# Minibinder substitutions against a TIGR04376 family protein from Spirulina

Target sequence: MSLFNDVSQFLEAQLDDFLRQNPQLALQVLEDQLREQEAETRRLILKLQQQEEQLQGDILAIAEDIRLWHHRITKAEAAGRQDLVTPAREREAALLRQGNQRWGQLQSTQENRQQSEVLLQKTLTKRQELAKKIAAAKANQTQAPTPPPSGWHNAERYRRHPDSVDVVDSQFREWELEDELKQMRKDLGI

Starting binder sequence: SSEDAKRQLKQLYSIFKKKLEAEGKLSQDKVKRADDVIEEFDKGNITNEEAFRALIYIVMILPD

Structure prediction before any mutation:
């Protein structure tokens, strides 16, 4: 289990408490977390790509050494130098094992990169969804009516229900957003 | 998975193939033999280590 997932699980529990008090700030906290996850994942992908390139170069260098030692074995056999053939075959066998080990490392590195690319795409999708929700929340806030400054003695004219309908709708939207944020964190493992 | 392993072996072969093509040392016989190794690996008839060893022998060691 990666350290990133452990930190994300702790932050999810703290975010639940925070959401009860400040739903708008919870959106910004999640956006910051997703931005950081994206940046870390992009850095990991670049590092893994560099490791893949190094391992490919290592395998080529090992293959060239194997070719050299096989040529030496052939020459020693033709010269009847069995005293040289045996240690040269041992060296060739060691290089073959080393090359296979490096190929196994390349396979693991490629799998890790592919998994990180999947995580990056999931993170990008969730950031796009979150950006739309943040924009929608801002648009709804600017549409709230401002009661007239005069006439507060006549609060009945402004009926508590027109603003309470908007307030209730906002509370449902914030509650629905909280559920979606929890699901996003589950999907991403944060 | 078997498909991922086959793809990875083909990528390894491509690395060696490009080097030999640049040196003018890649024959059609080597290409055919390497394809046979990839096919046997895909069938599960040889291990990763056996496939790597066979590919090295065919591409890097076997004479033109």
């Amino acid at each position: 289990m990666s350290l990133f997932n452990d930190v994300s699980q702790f932050l999810e529990a703290q975010l639940d408490d925070f959401l009860r008090q400040n739903p708008q700030l919870a959106l910004q906290v999640l956006e910051d977390q997703l931005r950081e996850q994206e940046a870390e994942t992009r850095r990991l992908i670049l590092k893994l790509q560099q490791q893949e390139e190094q391992l490919q170069g290592d395998i080529l260098a090992i293959a060239e050494d194997i070719r050299l030692w096989h040529h030496r074995i052939t020459k020693a056999e033709a010269a009847g130098r069995q005293d040289l053939v045996t240690p040269a075959r041992e060296r060739e066998a060691a290089l073959l094992r080393q090359g296979n080990q490096r190929w196994g490392q390349l396979q693991s590195t490629q799998e890790n990169r592919q998994q990180s690319e999947v995580l990056l795409q999931k993170t990008l999708t969730k950031r796009q969804e979150l950006a739309k929700k943040i924009a929608a929340a801002k648009a709804n806030q600017t549409q709230a009516p401002t009661p007239p400054p005069s006439g507060w003695h006549n609060a009945e004219r402004y009926r508590r229900h027109p603003d309470s309908v908007d307030v209730v709708d906002s509370q449902f939207r914030e509650w629905e957003l909280e559920d979606e944020l929890k699901q996003m964190r589950k999907d991403l493992g944060i | 998975s078997s498909e991922d392993a086959k793809r990875q072996l083909k990528q390894l072969y491509s690395i060696f193939k490009k080097k030999l093509e640049a040196e003018g040392k890649l024959s059609q016989d080597k290409v055919k033999r390497a394809d046979d190794v990839i096919e046997e690996f895909d069938k599960g008839n040889i291990t990763n280590e056996e496939a790597f060893r066979a590919l090295i022998y065919i591409v890097m060691i076997l004479p033109d």

Every structure and binding outcome here comes from computation, not experiment.

## Glutamine 11 to glutamate, lysine 43 to serine

In the starting binder, our first template, Gln11 on helix 1 hydrogen-bonds to target Gln110, while Lys43 on helix 2 makes no lasting target contact. The substitutions are expected to help, and both carry forward into the new template. Glu11 keeps the hydrogen bond and Ser43 stays off the interface, so the contacts do not explain the gain.

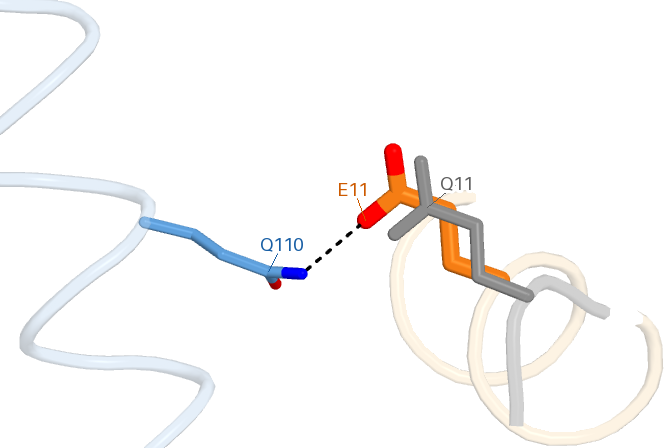
Glutamine 11 to glutamate beside target Gln110, with the old side chain gray, the new one orange and target residues blue. Dashes in these pictures mark polar contacts in a single prediction; only those that persist from model to model count as bonds in the text.

## Glutamine 8 to isoleucine, phenylalanine 16 to tyrosine

On binder helix 1, Gln8 rests against and hydrogen-bonds to target Gln107, and Phe16 lies against target Ile59 and Leu60. This variant scores far below the template, with no reliable binding arrangement. Isoleucine cannot form a side-chain hydrogen bond, and tyrosine brings a hydroxyl to a hydrophobic patch; either could be costly.

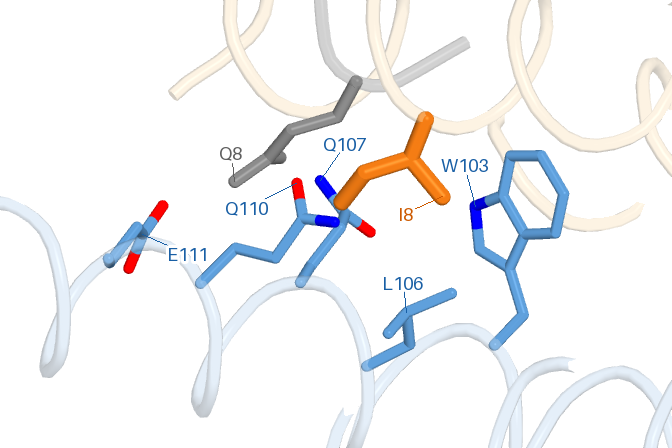
Glutamine 8 to isoleucine near target Trp103, Leu106 and Gln107.

## Glutamine 8 to isoleucine, lysine 19 to glutamine

Binder Gln8 bonds to target Gln107, while Lys19, further along helix 1, touches target Leu60 and forms a salt bridge with Glu64. The pair is expected to reduce affinity sharply and is discarded. The model cannot place the binder confidently, perhaps because the hydrogen bond and the charge pairing disappear together.

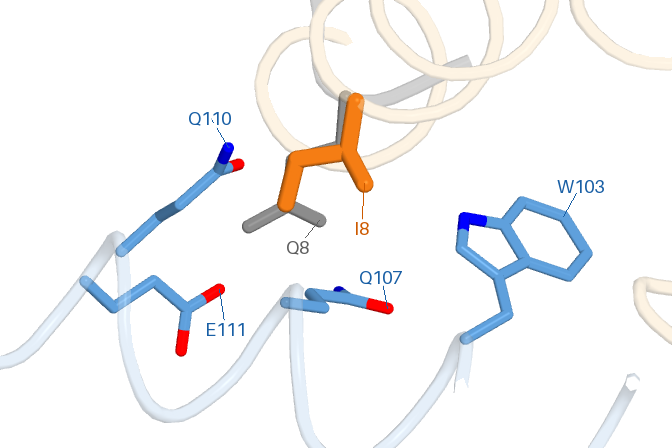
Glutamine 8 to isoleucine near target Gln107, Gln110 and Glu111.

## Glutamine 8 to valine, lysine 19 to glycine

The same binder residues, partners of target Gln107 and Glu64, now become smaller. By the model, this variant is much less likely to bind than the template, and its placement is uncertain. Neither replacement can supply the original polar interaction, and flexible glycine may also loosen helix 1.

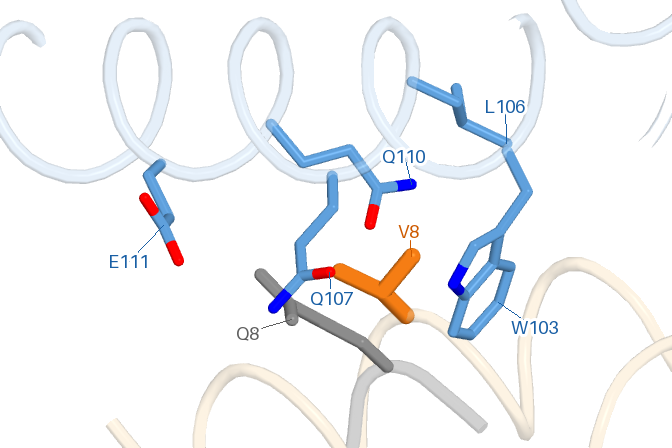
Glutamine 8 to valine near target Trp103, Leu106 and Gln107.

## Arginine 7 to methionine, isoleucine 61 to threonine

Binder Arg7 on helix 1 only grazes target Gln114, and Ile61 on helix 3 leans on target His70. These substitutions are expected to hurt badly, so the template stands. No dependable complex emerges. Losing a positive charge or a hydrophobic contact might matter, although such sparse contacts hardly explain so large a drop.

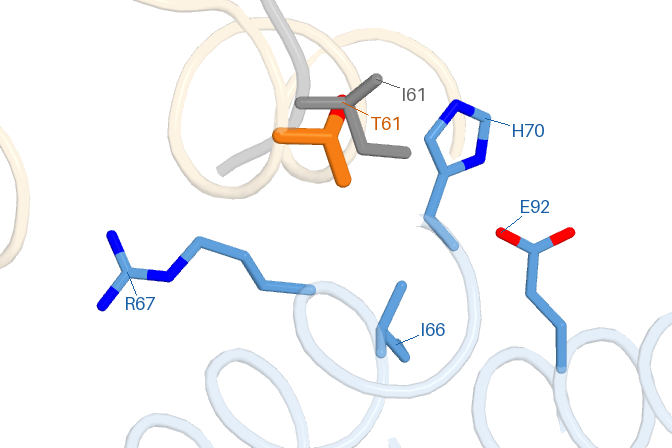
Isoleucine 61 to threonine, overlaid on the template's pose, near target Ile66, Arg67 and His70.

## Phenylalanine 16 to leucine, lysine 19 to arginine

Binder Phe16 covers target Ile59 and Leu60, while Lys19 meets target Leu60 and Glu64. The variant scores about level with the template, which is retained. Arg19 preserves the salt bridge and the Leu60 contact. Leu16 merely brushes target Ile59, Leu60 and Ala63, and binder Leu12 and Phe52 lose contact with Ile59. Keeping both charge and hydrophobic character may make this thinner packing tolerable.

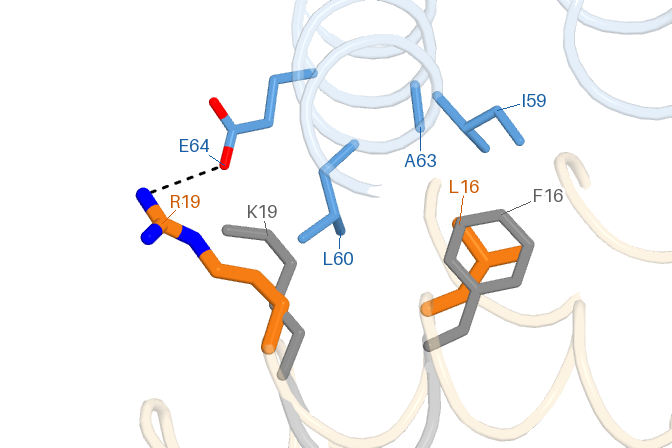
Phenylalanine 16 to leucine and lysine 19 to arginine, with target Ile59, Leu60, Ala63 and Glu64.

## Lysine 19 to glutamine, methionine 60 to glutamate

Binder Lys19 pairs with target Glu64, and Met60 on helix 3 lies across target Ala63, Glu64 and Arg67. The result scores far below the template and has no trustworthy pose. One reading is that Glu64 loses its positive partner just as another negative charge arrives nearby, though the two effects cannot be separated here.

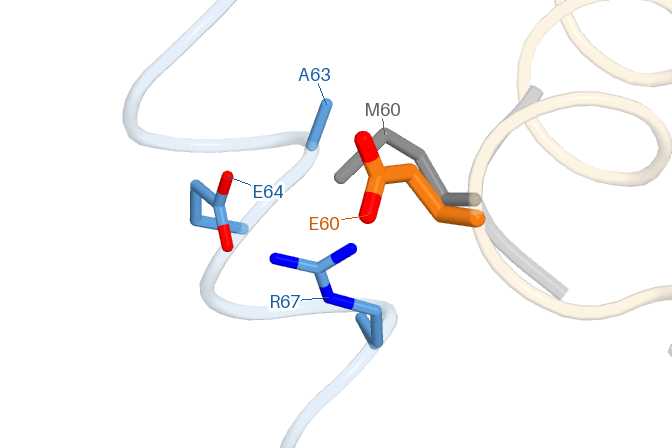
Methionine 60 to glutamate, overlaid on the template's pose, near target Ala63, Glu64 and Arg67.

## Glutamate 49 to isoleucine, phenylalanine 52 to proline

On binder helix 3, Glu49 touches target Asn100, and Phe52 nestles among target Ile59, Gly99, Asn100 and Trp103. The changes are expected to reduce affinity greatly and are dropped. The model settles on no clear complex. Proline is a plausible cause, since it removes a broad aromatic surface and interrupts helical hydrogen bonding.

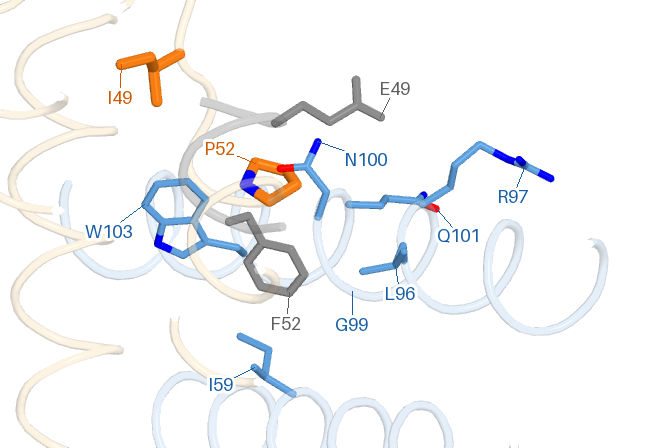
Glutamate 49 to isoleucine and phenylalanine 52 to proline, overlaid on the template's pose, near target Ile59, Asn100 and Trp103.

## Glutamine 8 to tyrosine, phenylalanine 52 to methionine

Binder Gln8 engages target Gln107, while Phe52 spans target Ile59 and Trp103. The model finds binding far less likely than for the template and offers no firm placement. Tyrosine may be too bulky for the glutamine's site, and flexible methionine may substitute poorly for a flat ring.

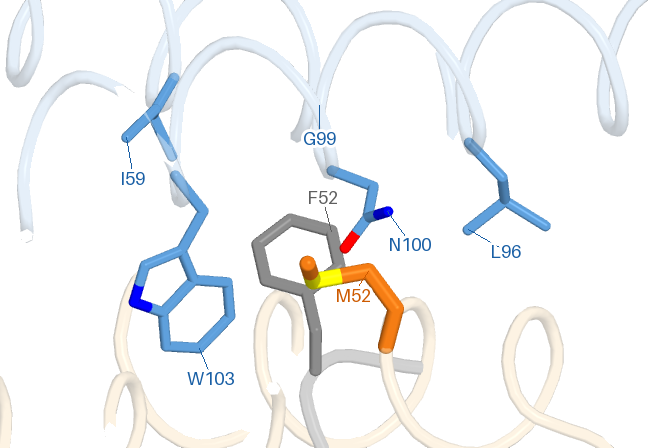
Phenylalanine 52 to methionine among target Ile59, Gly99, Asn100 and Trp103.

## Glutamine 8 to isoleucine, serine 14 to threonine

Binder Gln8 bonds to target Gln107, whereas Ser14 on the same helix has no regular target partner. This variant scores far below the template and cannot be positioned reliably. Because the threonine change is mild and off the interface, suspicion falls on losing Gln8, though that is not tested alone.

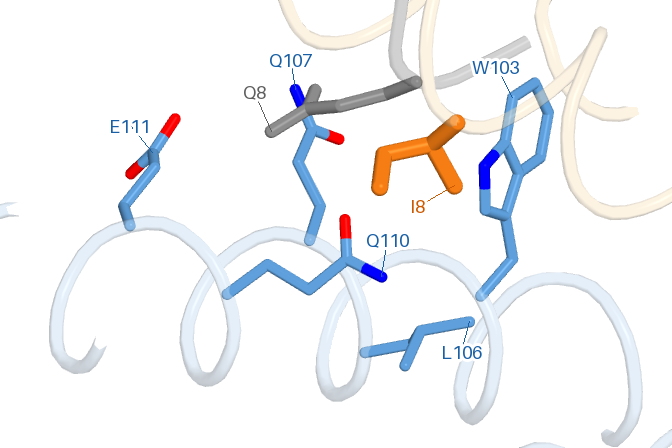
Glutamine 8 to isoleucine beside target Trp103, Gln107 and Gln110.

## Arginine 7 to valine, lysine 19 to arginine

Binder Arg7 lightly touches target Gln114, and Lys19 bridges to target Glu64. Together the substitutions are expected to hurt severely, and neither is kept. The bound arrangement is uncertain. Arg19 is tolerated alongside Leu16, which suggests that Arg7 matters more than its faint contact implies.

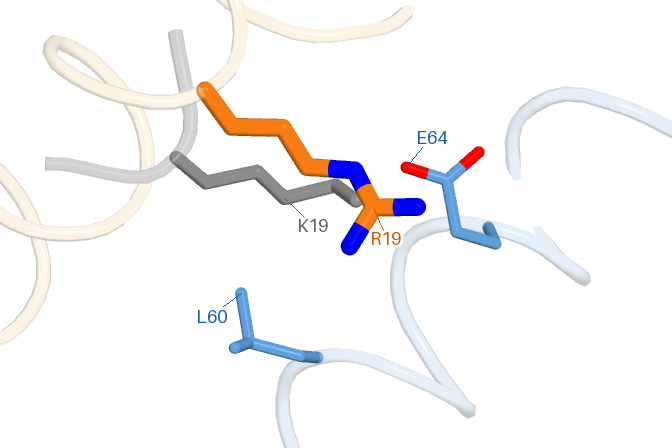
Lysine 19 to arginine beside target Leu60 and Glu64.

## Leucine 9 to glycine, methionine 60 to arginine

Binder Leu9 on helix 1 presses against target Trp103, and Met60 reaches target Ala63, Glu64 and Arg67. By the model, the variant is far less likely to bind than the template, with no convincing pose. Glycine removes a hydrophobic side chain and may weaken the helix, while arginine could repel target Arg67.

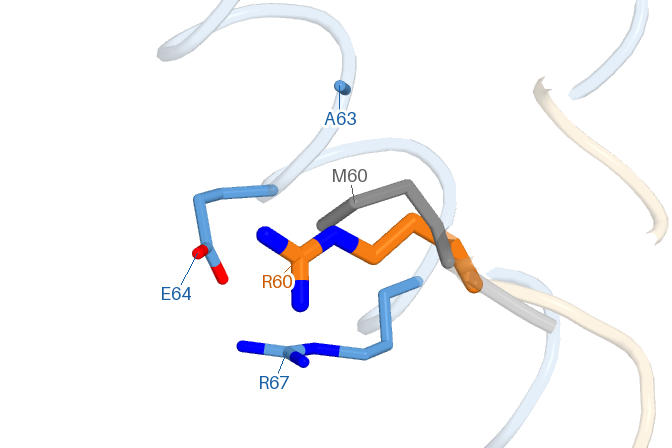
Methionine 60 to arginine, overlaid on the template's pose, near target Ala63, Glu64 and Arg67.

## Glutamine 8 to arginine, leucine 12 to histidine

Binder Gln8 meets target Gln107, and Leu12, one turn along, contacts target Ile59 and Trp103. The pair is expected to reduce affinity steeply, leaving the template unchanged. No reliable interface is predicted. Arginine may be too long to reproduce glutamine's hydrogen bond, and polar histidine probably suits the hydrophobic patch poorly.

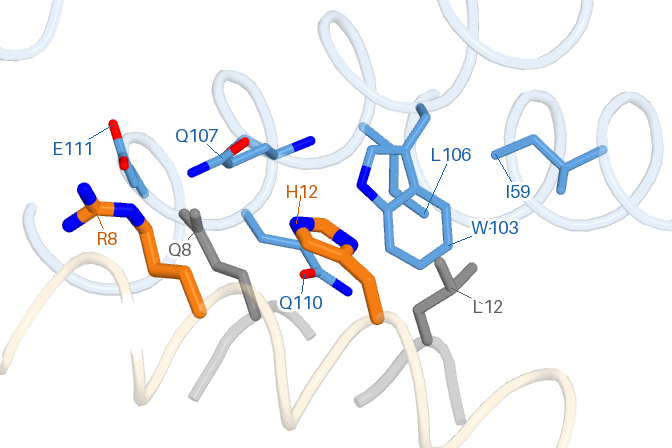
Glutamine 8 to arginine and leucine 12 to histidine, with target Ile59, Trp103 and Gln107.

## Leucine 9 to valine, glutamate 49 to aspartate

Both binder side chains shorten: Leu9 against target Trp103, and Glu49 against target Asn100. The variant scores far below the template. Asp49 gains a hydrogen bond to Asn100, but Val9 scarcely reaches Trp103, and binder Leu12 and Phe52 lose target Ile59. The new bond apparently cannot make up for the lost packing.

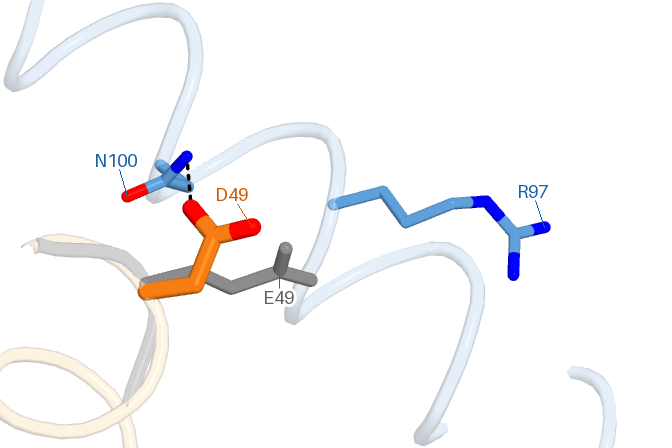
Glutamate 49 to aspartate beside target Arg97 and Asn100.

## Arginine 53 to tyrosine, isoleucine 56 to glutamate

On binder helix 3, Arg53 rests on target Leu96, and Ile56 contacts target Ala63, Ile66 and Leu96. These substitutions are expected to hurt greatly and are set aside. The model finds no secure placement, plausibly because burying glutamate's charge among nonpolar residues is costly; tyrosine may contribute too.

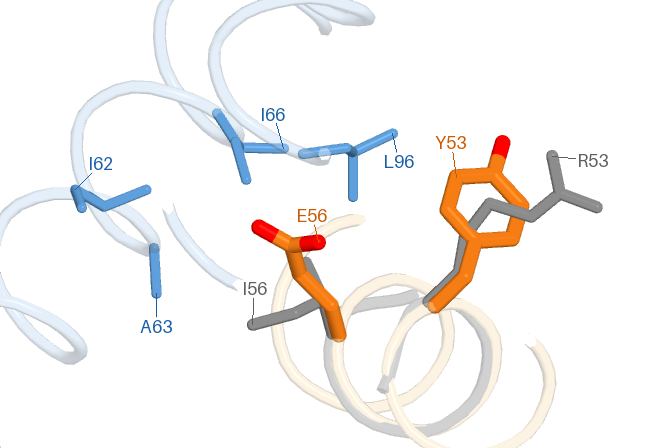
Arginine 53 to tyrosine and isoleucine 56 to glutamate, overlaid on the template's pose, near target Ala63, Ile66 and Leu96.

## Phenylalanine 41 to isoleucine, methionine 60 to glutamate

Binder Phe41 on helix 2 has no persistent target contact, while Met60 lies across target Ala63, Glu64 and Arg67. The pair is expected to enhance affinity greatly, and this variant becomes the template.

Ile41 stays off the interface, Glu60 rests against Arg67, and the binder shifts. Its Gln8 now packs against target Trp103 and hydrogen-bonds to that residue's backbone, giving up its earlier bond to Gln107. Binder Phe16 loses target Ile59, Lys19 loses target Leu60, and Asp4 approaches the like-charged target Glu111.

Glutamate may suit the positive Arg67, although no salt bridge is modelled. Unlike the earlier Glu60 variant, this one keeps Lys19 to balance target Glu64. Ile41 could also alter how the binder's helices pack, so neither substitution earns sole credit.

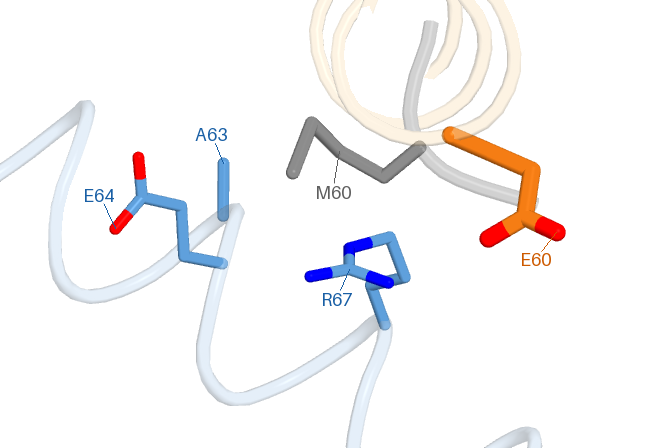
Methionine 60 to glutamate beside target Ala63, Glu64 and Arg67.

## The resulting design and the target's preferences

The best design overall scores far above the start and has a confidently predicted interface. It carries glutamine 11 to glutamate, phenylalanine 41 to isoleucine, lysine 43 to serine and methionine 60 to glutamate.

Final binder sequence: SSEDAKRQLKELYSIFKKKLEAEGKLSQDKVKRADDVIEEIDSGNITNEEAFRALIYIVEILPD

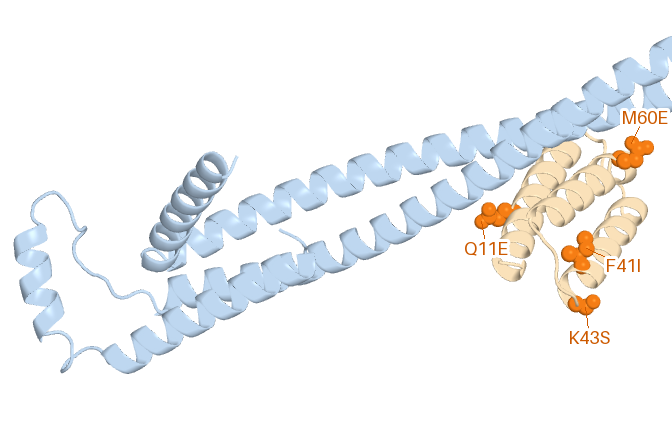
The final complex, with the target pale blue, the binder pale orange and side chains that differ from the start as orange spheres.

The predictions favor a hydrophobic face built from binder helices 1 and 3. Leu9, Leu12 and aromatic Phe52 gather around target Trp103, Ile15 and Phe16 cover target Leu60, and Ile56 meets target Ala63 and Ile66.

Around that face, they favor polar partners: binder Gln8 and Asn48 for target Trp103 and Gln107, and binder Arg7 and Glu11 for target Gln110. Position 19 appears to need a positive side chain for target Glu64, and Glu60 is favored beside target Arg67 when binder Lys19 and Ile41 accompany it.

Since substitutions come in pairs, individual preferences remain inferences. The predictions argue against replacing binder Arg7 or Gln8, neutralizing position 19, shrinking Leu9 or Phe52, making positions 12 or 56 polar, and putting glycine or proline into the contacting helices.